A protein surface rich in lysine poses an awkward chemical problem. Each lysine ends in a positive charge that is costly to take out of water, while its hydrocarbon stem offers only a narrow strip for packing. Here such a surface belonged to a segment of human replication factor C subunit 1, and the binder was an antibody Fv. The structures and binding effects described, however plausible, were computed predictions and not measurements.

Target sequence: GSSGSSGKALGSKEIPKGAENCLEGLIFVITGVLESIERDEAKSLIERYGGKVTGNVSKKTNYLVMGRDSGQSKSDKAAALGTKIIDEDGLLNLIRTMPGKKSKYEIAVETE

Starting Fv: VH: EVKLEESGGGLVQPGGSMKLSCVASGITFSNYWVSWVRQSPEKGLEWVAEITTPLRNYATHYAASVKGRFTISRDDSKSSVYLQMNNLRPEDTGIYYCTTESYKLYAMTYWGQGTSLTVSS VL: DIVLTQSPASLAVSLGQRATISCRASESLKAYEDYDLNWFQQRPGQPPKLLIYAESNLRSGVPARFSGSGSGTDFSLNIHPMEEDDTAMYFCQQSNDIPETFGGGTKLEIK

In silico complex, binder last:
């Protein structure tokens, strides 16, 4: 909607069903204001599927989930480290599409 | 056996240029982040530059002291990483190591023997 | 930048005794529940060798007499019992933030 101050129904967007542990081994940082879900809700969703959420972008971070009004510092670090940047829809799509049966070994490249 | 071997060091005058190379064997090189770390008696160990993997779109980042003067690059088909160093200063003097970071440990796991760079008039 | 301050700069320890090396970070290293603080050993004429990663995890092949501990800003490397082969420089290093930084080093030798 064009009226950004109105309370779009938080949590009204249907939460996708993902495969069990589909985010296992993945580390996320959330920055800014997401389109329809609260930061705490997004964190809970990620953790429900085996992912981790941290406060700062590091070498371990797989995704920066970026909403509006996000700080430049986290996006700059993501660019420097090649961290993938996605929005709320990107997060929900990961949950819809990532396979869930794999152990951490299948996510991480085999030891050389 | 994992091996990293640096080359290309030597003596150079201030303002000069030098290119270092590092060749890896015994690993699937494209899976590893690669850094250059230098060592001098005055400053100890100092991280210089790092290049990521294809999964991270080969992103690079540099220590503030070398940004704009040094360029890190890699050629995964040759299992090699390079450090182009321009406008060299005496404080760039040291032993330069290439080192790889294991994605499992997130730590500098394999190191070369180092190549010496001296920047002096 | 995160500054790592090691102490002491030099340490002499009798064979069989405990060596303790401290590393203090200028700001907290909490990025996860694990800390991104690593320890390296460097013998004369050799490159650094990874001993401990993520604060307390031993790299495969490192003897159990090496251990790491700490949290927040204060970290330690312990060597017990001290052996002849442990004479070396020791460095802490953080990869919690960019740029990555090293401590100033601690020279450890047999008393």
């Amino acid at each position: 909607g064009s009226s950004g101050s109105s309370g779009k129904a938080l949590g009204s967007k249907e939460i996708p069903k993902g495969a069990e542990n589909c985010l296992e081994g993945l580390i996320f940082v959330i920055t800014g204001v997401l389109e329809s879900i609260e930061r705490d809700e997004a964190k809970s969703l990620i953790e429900r599927y085996g992912g981790k959420v941290t406060g700062n972008v590091s070498k371990k971070t797989n995704y920066l989930v970026m909403g509006r009004d996000s700080g430049q510092s986290k996006s700059d670090k993501a660019a420097a480290l090649g961290t993938k940047i996605i929005d709320e829809d990107g997060l929900l799509n990961l949950i819809r599409t990532m396979p869930g049966k794999k152990s951490k070994y299948e996510i991480a490249v085999e030891t050389e | 056996e994992v091996k990293l071997e640096e080359s290309g060091g030597g003596l150079v005058q201030p303002g000069g240029s030098m290119k270092l190379s590092c060749v890896a064997s015994g690993i699937t090189f494209s899976n590893y982040w690669v850094s250059w770390v230098r060592q001098s008696p005055e400053k100890g160990l100092e991280w210089v530059a790092e290049i990521t993997t294809p999964l991270r779109n080969y992103a690079t980042h540099y220590a503030a002291s070398v940004k704009g003067r040094f360029t890190i690059s890699r050629d995964d088909s040759k299992s090699s990483v390079y450090l182009q160093m321009n406008n060299l200063r005496p404080e760039d003097t040291g032993i330069y190591y290439c080192t790889t970071e294991s994605y499992k440990l997130y730590a500098m796991t394999y190191w070369g023997q180092g190549t010496s760079l001296t920047v002096s008039s | 930048d995160i500054v790592l301050t090691q102490s002491p700069a030099s340490l002499a320890v009798s064979l069989g005794q405990r060596a303790t090396i401290s590393c203090r970070a200028s700001e907290s290293l909490k990025a996860y529940e694990d800390y991104d603080l690593n320890w390296f050993q460097q013998r004369p004429g050799q490159p650094p060798k990874l001993l401990i990663y993520a604060e307390s995890n031993l790299r495969s092949g490192v003897p159990a007499r090496f251990s790491g501990s700490g949290s927040g800003t204060d970290f330690s490397l312990n060597i017990h019992p001290m052996e002849e082969d442990d004479t070396a420089m020791y460095f802490c290093q953080q990869s919690n933030d960019i740029p990555e930084t090293f401590g100033g080093g601690t020279k450890l030798e047999i008393k």

Numbering runs sequentially along each chain rather than following an antibody scheme. Binder residues are marked heavy or light, and unmarked residues belong to the target.

At the start, heavy Glu50, heavy Glu101 and light Glu100 formed salt bridges with the target's loop residue Lys59, while heavy Trp33 packed against it and Leu81. Each mutant was built on the best design so far, the incumbent, and compared with it.

The first mutant was heavy I27V+R56S+A59L+Y110I. In CDR-H2, heavy Arg56 had hydrogen-bonded to Thr83 and the backbone of Lys59, Thr61 and Leu81, and lay against Gly82. Heavy Ala59 had packed on Leu81, and the other two positions had no stable contact. The mutant ranked far worse, and its binding mode could not be modelled reliably. Serine is too short to span the arginine's partners, a plausible cause, although the bulkier leucine could also have interfered.

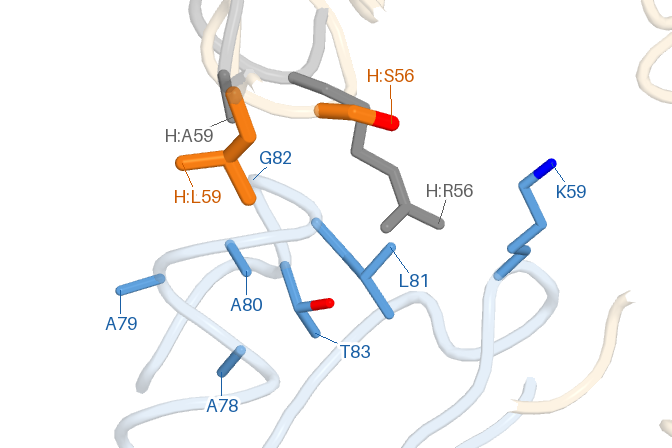
Heavy R56S and A59L overlaid on the earlier pose near Lys59, Leu81 and Thr83, with old side chains gray, new ones orange and target residues blue. Here and below, any dashes link polar atoms that lie close in one sampled model; the description keeps to bonds found in a majority of the models.

Heavy N31M + light D36G changed an asparagine with no lasting contact and a CDR-L1 aspartate paired with Lys60. The combination was predicted to be harmful. Neither new residue engaged the target, and the Fv shifted, giving up heavy-chain contacts with Leu81 and Gly82 while gaining light-chain contacts with Ser58 and Lys59. The lost salt bridge may have helped hold its orientation.

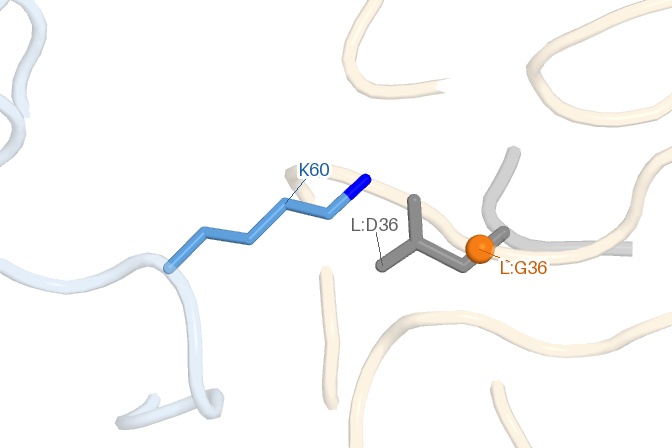
Light D36G beside Lys60.

Heavy Y103R+Y106W replaced two CDR-H3 tyrosines, the first without a steady partner and the second lying against Lys59 and Lys60. This mutant ranked better and became the incumbent. Heavy Trp106 packed on the same lysines, perhaps covering their stems more fully with its larger ring. Heavy Arg103 had no stable contact yet, so its share was unclear. Elsewhere, light Tyr32 reached Ser58 and heavy Arg56 let go of Thr83.

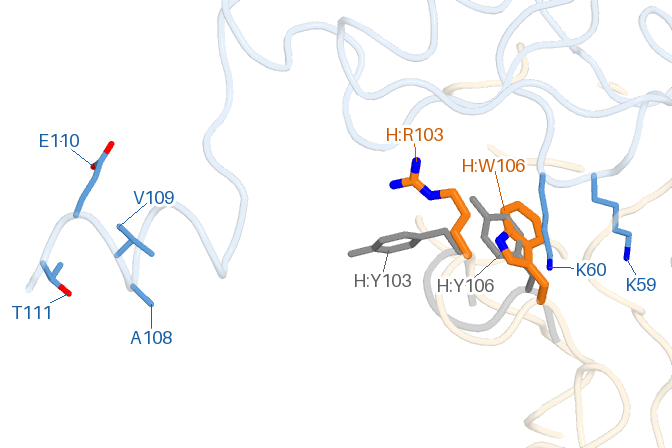
Heavy Y106W and Y103R with Lys59, Lys60, Glu110 and Thr111.

In heavy E101D + light N96R, the CDR-H3 glutamate had packed and paired with Lys59, and the CDR-L3 asparagine had grazed Val57 and Ser58. The prediction was strongly harmful, with no dependable pose. Aspartate keeps the charge but shortens the reach, and arginine adds positive charge near the lysines. Either could have been responsible.

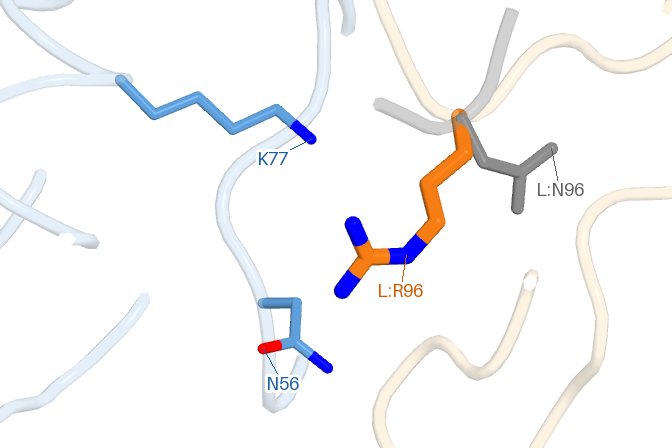
Light N96R with Asn56 and Lys77.

Heavy R56K + light D97Q altered the arginine that held the target backbone and the CDR-L3 aspartate that paired with Lys77. It ranked far worse, and the model found no convincing arrangement. Lysine has fewer hydrogen-bond donors than arginine and glutamine is uncharged, so two polar anchors may have weakened together.

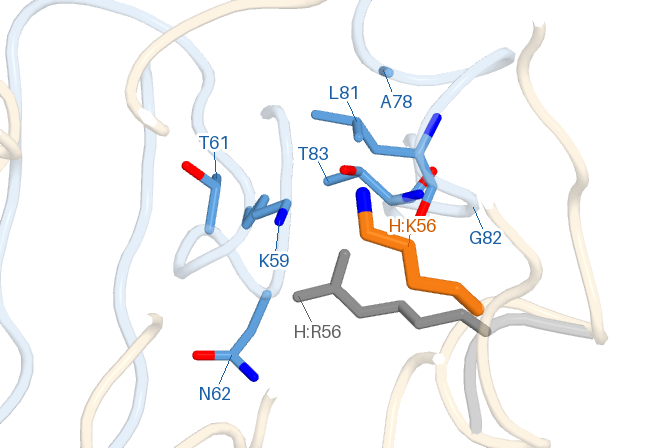
Heavy R56K overlaid on the earlier pose, with Lys59, Thr61, Leu81 and Gly82.

Heavy T109E + light A31F changed a threonine with no regular contact and a CDR-L1 alanine that only brushed Gly55 and Asn56. The pair was predicted to be helpful and was carried forward. Light Phe31 packed against Ile27, Thr54, Ser58 and Lys60, and neighbouring light Tyr32 moved from Ser58 to Lys52 and Thr54. Since heavy Glu109 found no partner, the likelier explanation was that the ring covered a patch too distant for alanine.

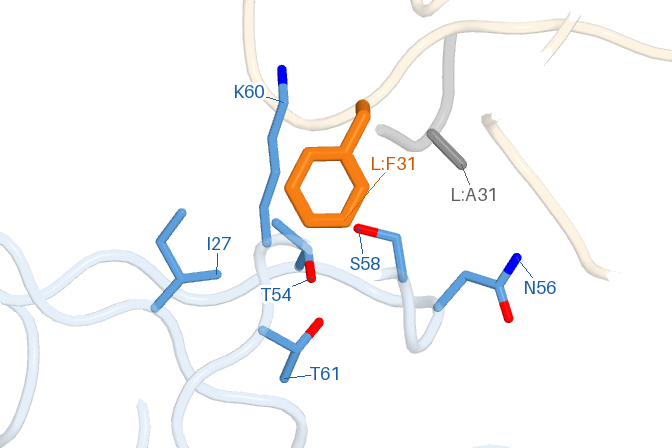
Light A31F with Ile27, Thr54, Ser58 and Lys60, the old binder overlaid on the new pose.

Next came light K30L+S95D+I98P+E100Y. Light Lys30 and Ser95 had no persistent contacts, light Ile98 had packed on Lys77, and light Glu100 had paired with Lys59. The mutant ranked better, and all four mutations entered the incumbent. Light Asp95 now packed and paired with Lys59, light Tyr100 skimmed Lys59 and Leu81, and light Leu30 and Pro98 made no steady contact. Heavy Glu50 lost its salt bridge and heavy His61 its hydrogen bond to Ala80, while heavy Asn31 reached Glu112. Placement of the acids around Lys59 may have mattered more than their number, although no mutation was isolated.

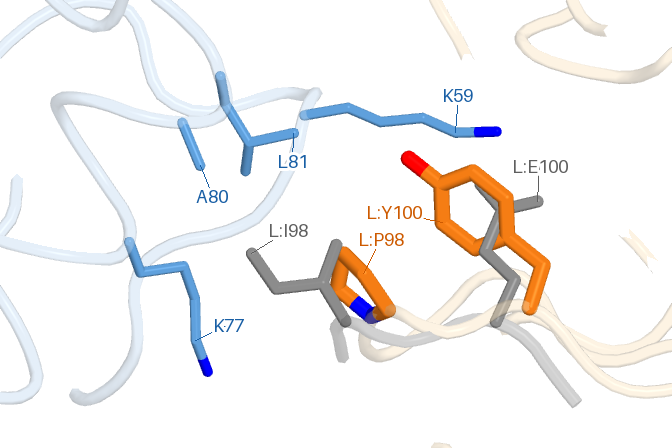
Light E100Y and I98P with Lys59, Lys77, Ala80 and Leu81.

Light F31L+N96K replaced the ring on the Ile27 patch and the asparagine at the edge of Ser58. This ranked far worse and yielded no trustworthy pose. Leucine lacks the ring's flat face, and the added lysine may have been repelled by the target's own.

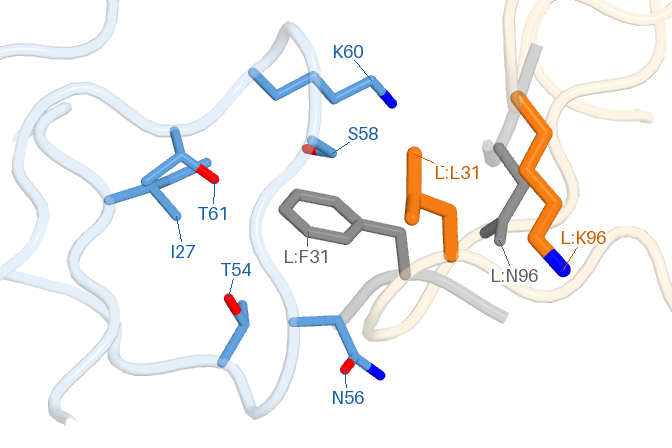
Light F31L and N96K with Ile27, Thr54, Ser58 and Lys60.

Heavy R56K+R103P + light Y32D+D95S touched several parts of the interface. Heavy Arg56 held the target backbone, and heavy Arg103 by now packed on Glu110 and Thr111, forming a salt bridge with the former. Light Tyr32 covered Lys52 and Thr54, and light Asp95 paired with Lys59. The set was predicted to be harmful. In a shifted pose, heavy Lys56 kept the backbone bonds to Lys59 and Thr61 and exchanged Leu81 for Thr83. Heavy Pro103 lost contact, light Asp32 retained only Thr54, and light Ser95 offered Lys59 just a backbone hydrogen bond. Because the lysine substituted fairly well, the missing salt bridges may explain much of the decline.

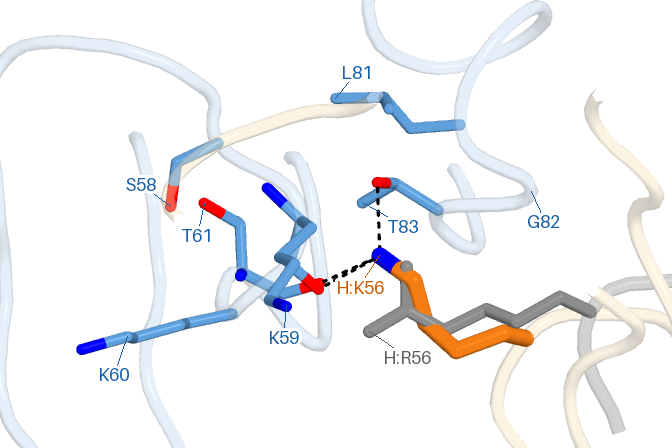
Heavy R56K with Lys59, Thr61, Leu81 and Thr83.

In heavy T28R+T52Y + light F31Y+N96L, heavy Thr28 had no stable partner, heavy Thr52 grazed Leu81, light Phe31 covered its patch, and light Asn96 brushed Ser58. The result ranked far worse. Light Tyr31 preserved the packing and added hydrogen bonds to Thr61 and the Asn56 backbone, while contacts at heavy 28 and light 96 were unchanged. Heavy Tyr52 packed on Lys59 and Leu81, but heavy Trp33 lost both and heavy Glu101 stopped packing on Lys59. The new heavy-chain ring may have crowded out better-placed neighbours.

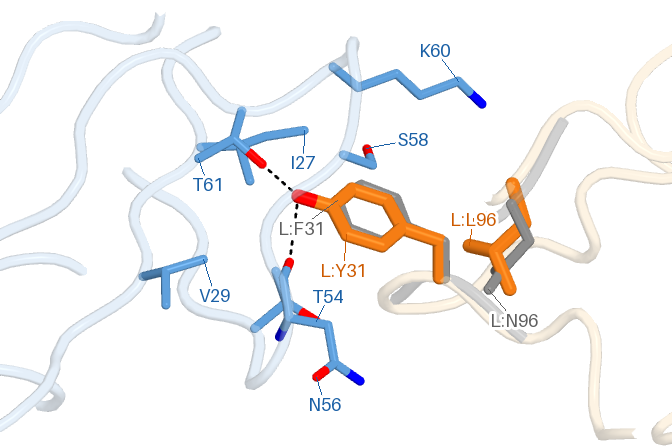
Light F31Y and N96L with Ile27, Asn56, Ser58 and Thr61.

Heavy N31R + light F31L+Y32Q+D97Y replaced the asparagine at Glu112, both CDR-L1 rings around Thr54, and the aspartate paired with Lys77. It was predicted to be very harmful. Heavy Arg31 and light Leu31 made no lasting contact, while light Gln32 and Tyr97 merely grazed Thr54 and Lys77, respectively. New backbone hydrogen bonds from CDR-L3 to Lys59 apparently could not offset the lost packing and charge pairing.

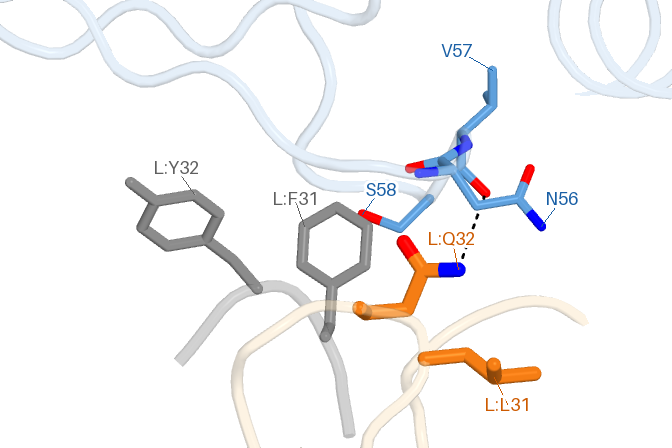
Light F31L and Y32Q near Asn56, Val57 and Ser58, the old binder overlaid on the new pose.

Light F31Y+P98E added a hydroxyl to the ring on the Ile27 patch and replaced a proline without steady contacts. The mutant ranked worse. Light Tyr31 kept the packing and hydrogen-bonded to Thr54, Ser58, Thr61 and the Asn56 backbone, while light Glu98 only skimmed Leu81. These contacts did not explain the decline. Removing water from the hydroxyl may have been costly, or the proline may have helped shape CDR-L3.

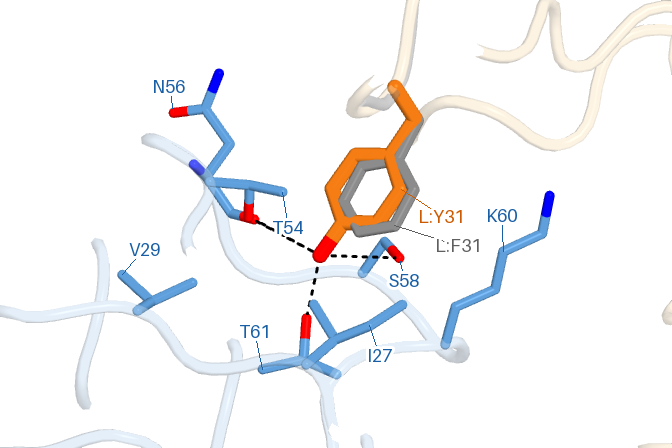
Light F31Y with Ile27, Thr54, Asn56, Ser58 and Thr61.

Light F31M+D36E exchanged the same ring and the aspartate paired with Lys60. The prediction was harmful. Light Glu36 kept the salt bridge and added packing, but light Met31 made only a backbone hydrogen bond to Asn56, and light Tyr32 left Lys52 and Thr54. A flexible side chain seemed unable to seat the loop as the ring had.

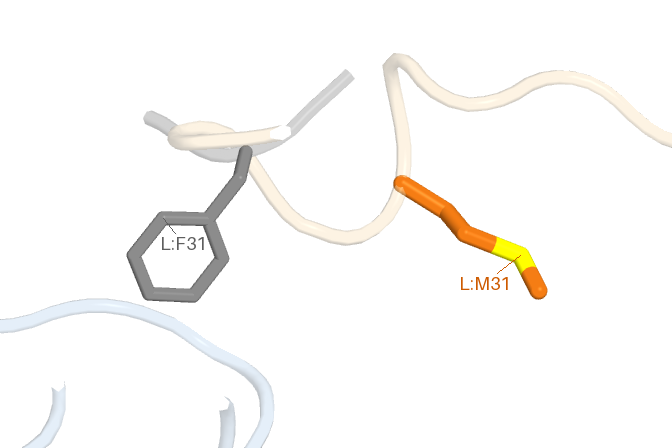
Light F31M, the old binder overlaid on the new pose, with no target residue close enough to draw.

Light F31E+Y32W changed both CDR-L1 aromatics, which together covered Ile27, Lys52, Thr54, Ser58 and Lys60. This pair ranked worse. Light Glu31 brushed Asn56 and light Trp32 packed on it, while light Asp34 picked up Lys60. Even beside a lysine, a carboxylate was probably ill suited to the partly nonpolar patch.

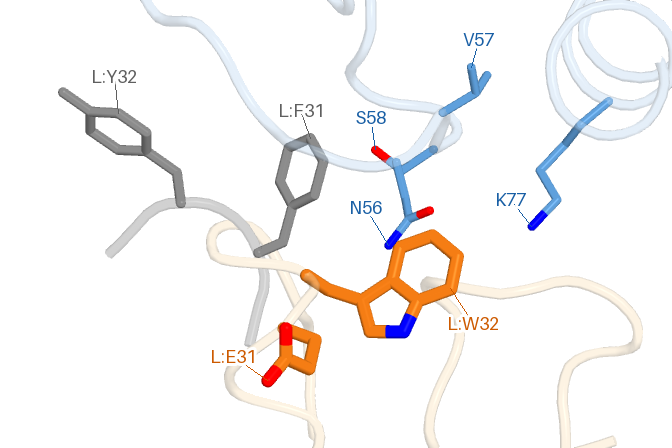
Light Y32W and F31E with Asn56, Val57, Ser58 and Lys77, the old binder overlaid on the new pose.

Light Y32F+Y100W altered the tyrosine on Lys52 and Thr54 and the one skimming Lys59 and Leu81. The mutations were predicted to be harmless but brought no clear gain, so the incumbent stayed. Light Phe32 kept its packing, suggesting that the hydroxyl was dispensable. Light Trp100 packed on Lys59 and Leu81 while heavy Ala59 lost Leu81, possibly an even trade.

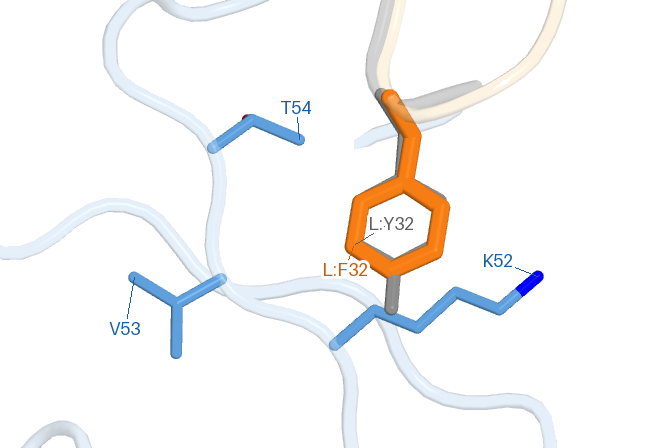
Light Y32F with Lys52, Val53 and Thr54.

Heavy R56N+W106M replaced the backbone-binding arginine and the ring across Lys59 and Lys60. The mutant ranked far worse, with no reliable placement on the target. Asparagine lacks arginine's reach and methionine lacks tryptophan's breadth, so the lysine loop probably lost support at both positions.

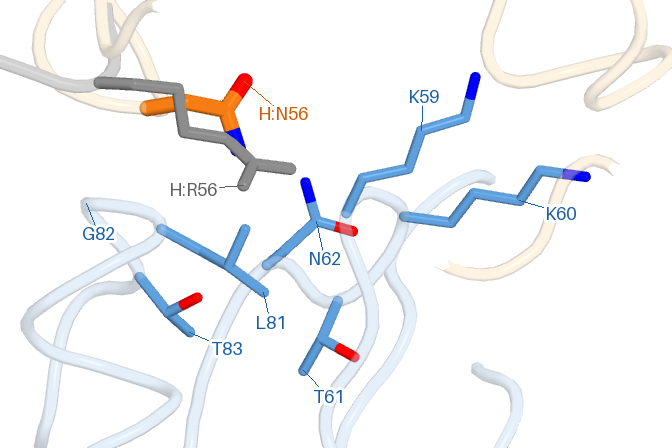
Heavy R56N with Lys59, Thr61, Leu81 and Gly82.

In heavy T28D+A59Y + light F31P+D36E, heavy Thr28 had no steady contact, heavy Ala59 lay on Leu81, light Phe31 covered the Ile27 patch, and light Asp36 paired with Lys60. The set was predicted to be strongly harmful. The pose shifted, with heavy Tyr59 packing on Leu81 and Gly82 as heavy Trp33 and Arg56 lost that packing. Light Pro31 managed only a backbone hydrogen bond to Asn56, light Glu36 kept the salt bridge, and heavy Asp28 found no partner. Crowding near Leu81 and the missing ring probably both contributed.

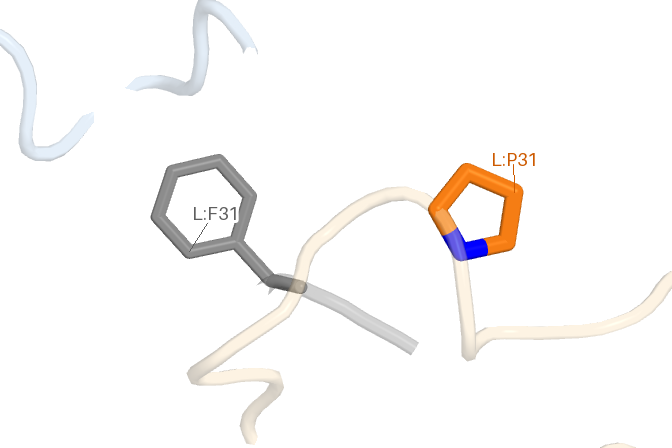
Light F31P, the old binder overlaid on the new pose, with no target residue near enough to show.

The best design overall carried heavy Y103R+Y106W+T109E and light K30L+A31F+S95D+I98P+E100Y. It ranked far better than the starting Fv, and its interface was predicted with confidence.

Final Fv: VH: EVKLEESGGGLVQPGGSMKLSCVASGITFSNYWVSWVRQSPEKGLEWVAEITTPLRNYATHYAASVKGRFTISRDDSKSSVYLQMNNLRPEDTGIYYCTTESRKLWAMEYWGQGTSLTVSS VL: DIVLTQSPASLAVSLGQRATISCRASESLLFYEDYDLNWFQQRPGQPPKLLIYAESNLRSGVPARFSGSGSGTDFSLNIHPMEEDDTAMYFCQQDNDPPYTFGGGTKLEIK

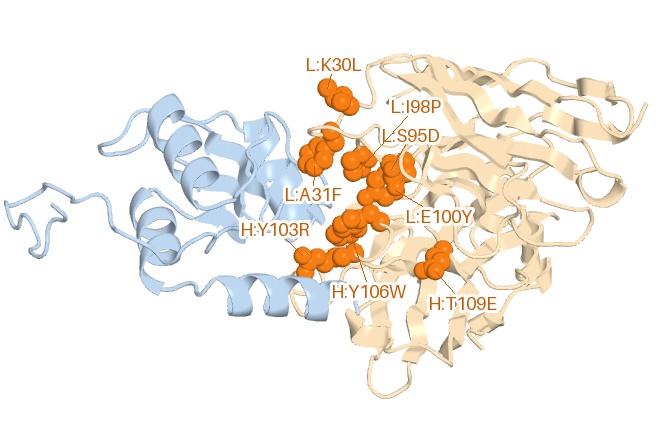
The final complex, with the target pale blue, the binder pale orange and side chains that differ from the start as orange spheres.

The predictions favored meeting this target's lysines with both acids and rings. Heavy Glu101 and light Asp95 paired with Lys59, light Asp36 with Lys60, and light Asp97 with Lys77, while heavy Trp33 and Trp106 packed against the lysine loop. They also favored the long hydrogen-bond donor heavy Arg56 against the target backbone, phenylalanine at light 31 on the Ile27 patch, and tyrosine or phenylalanine at light 32. Heavy Arg103 and Asn31 added contacts near the target's C-terminus.

The predictions disfavored removing those acids, shortening heavy 56, losing the ring at light 31, placing positive charge at light 96, and adding bulk at heavy 52 or 59 beside Leu81. Every mutant combined several mutations, so these single-position preferences remain inferences.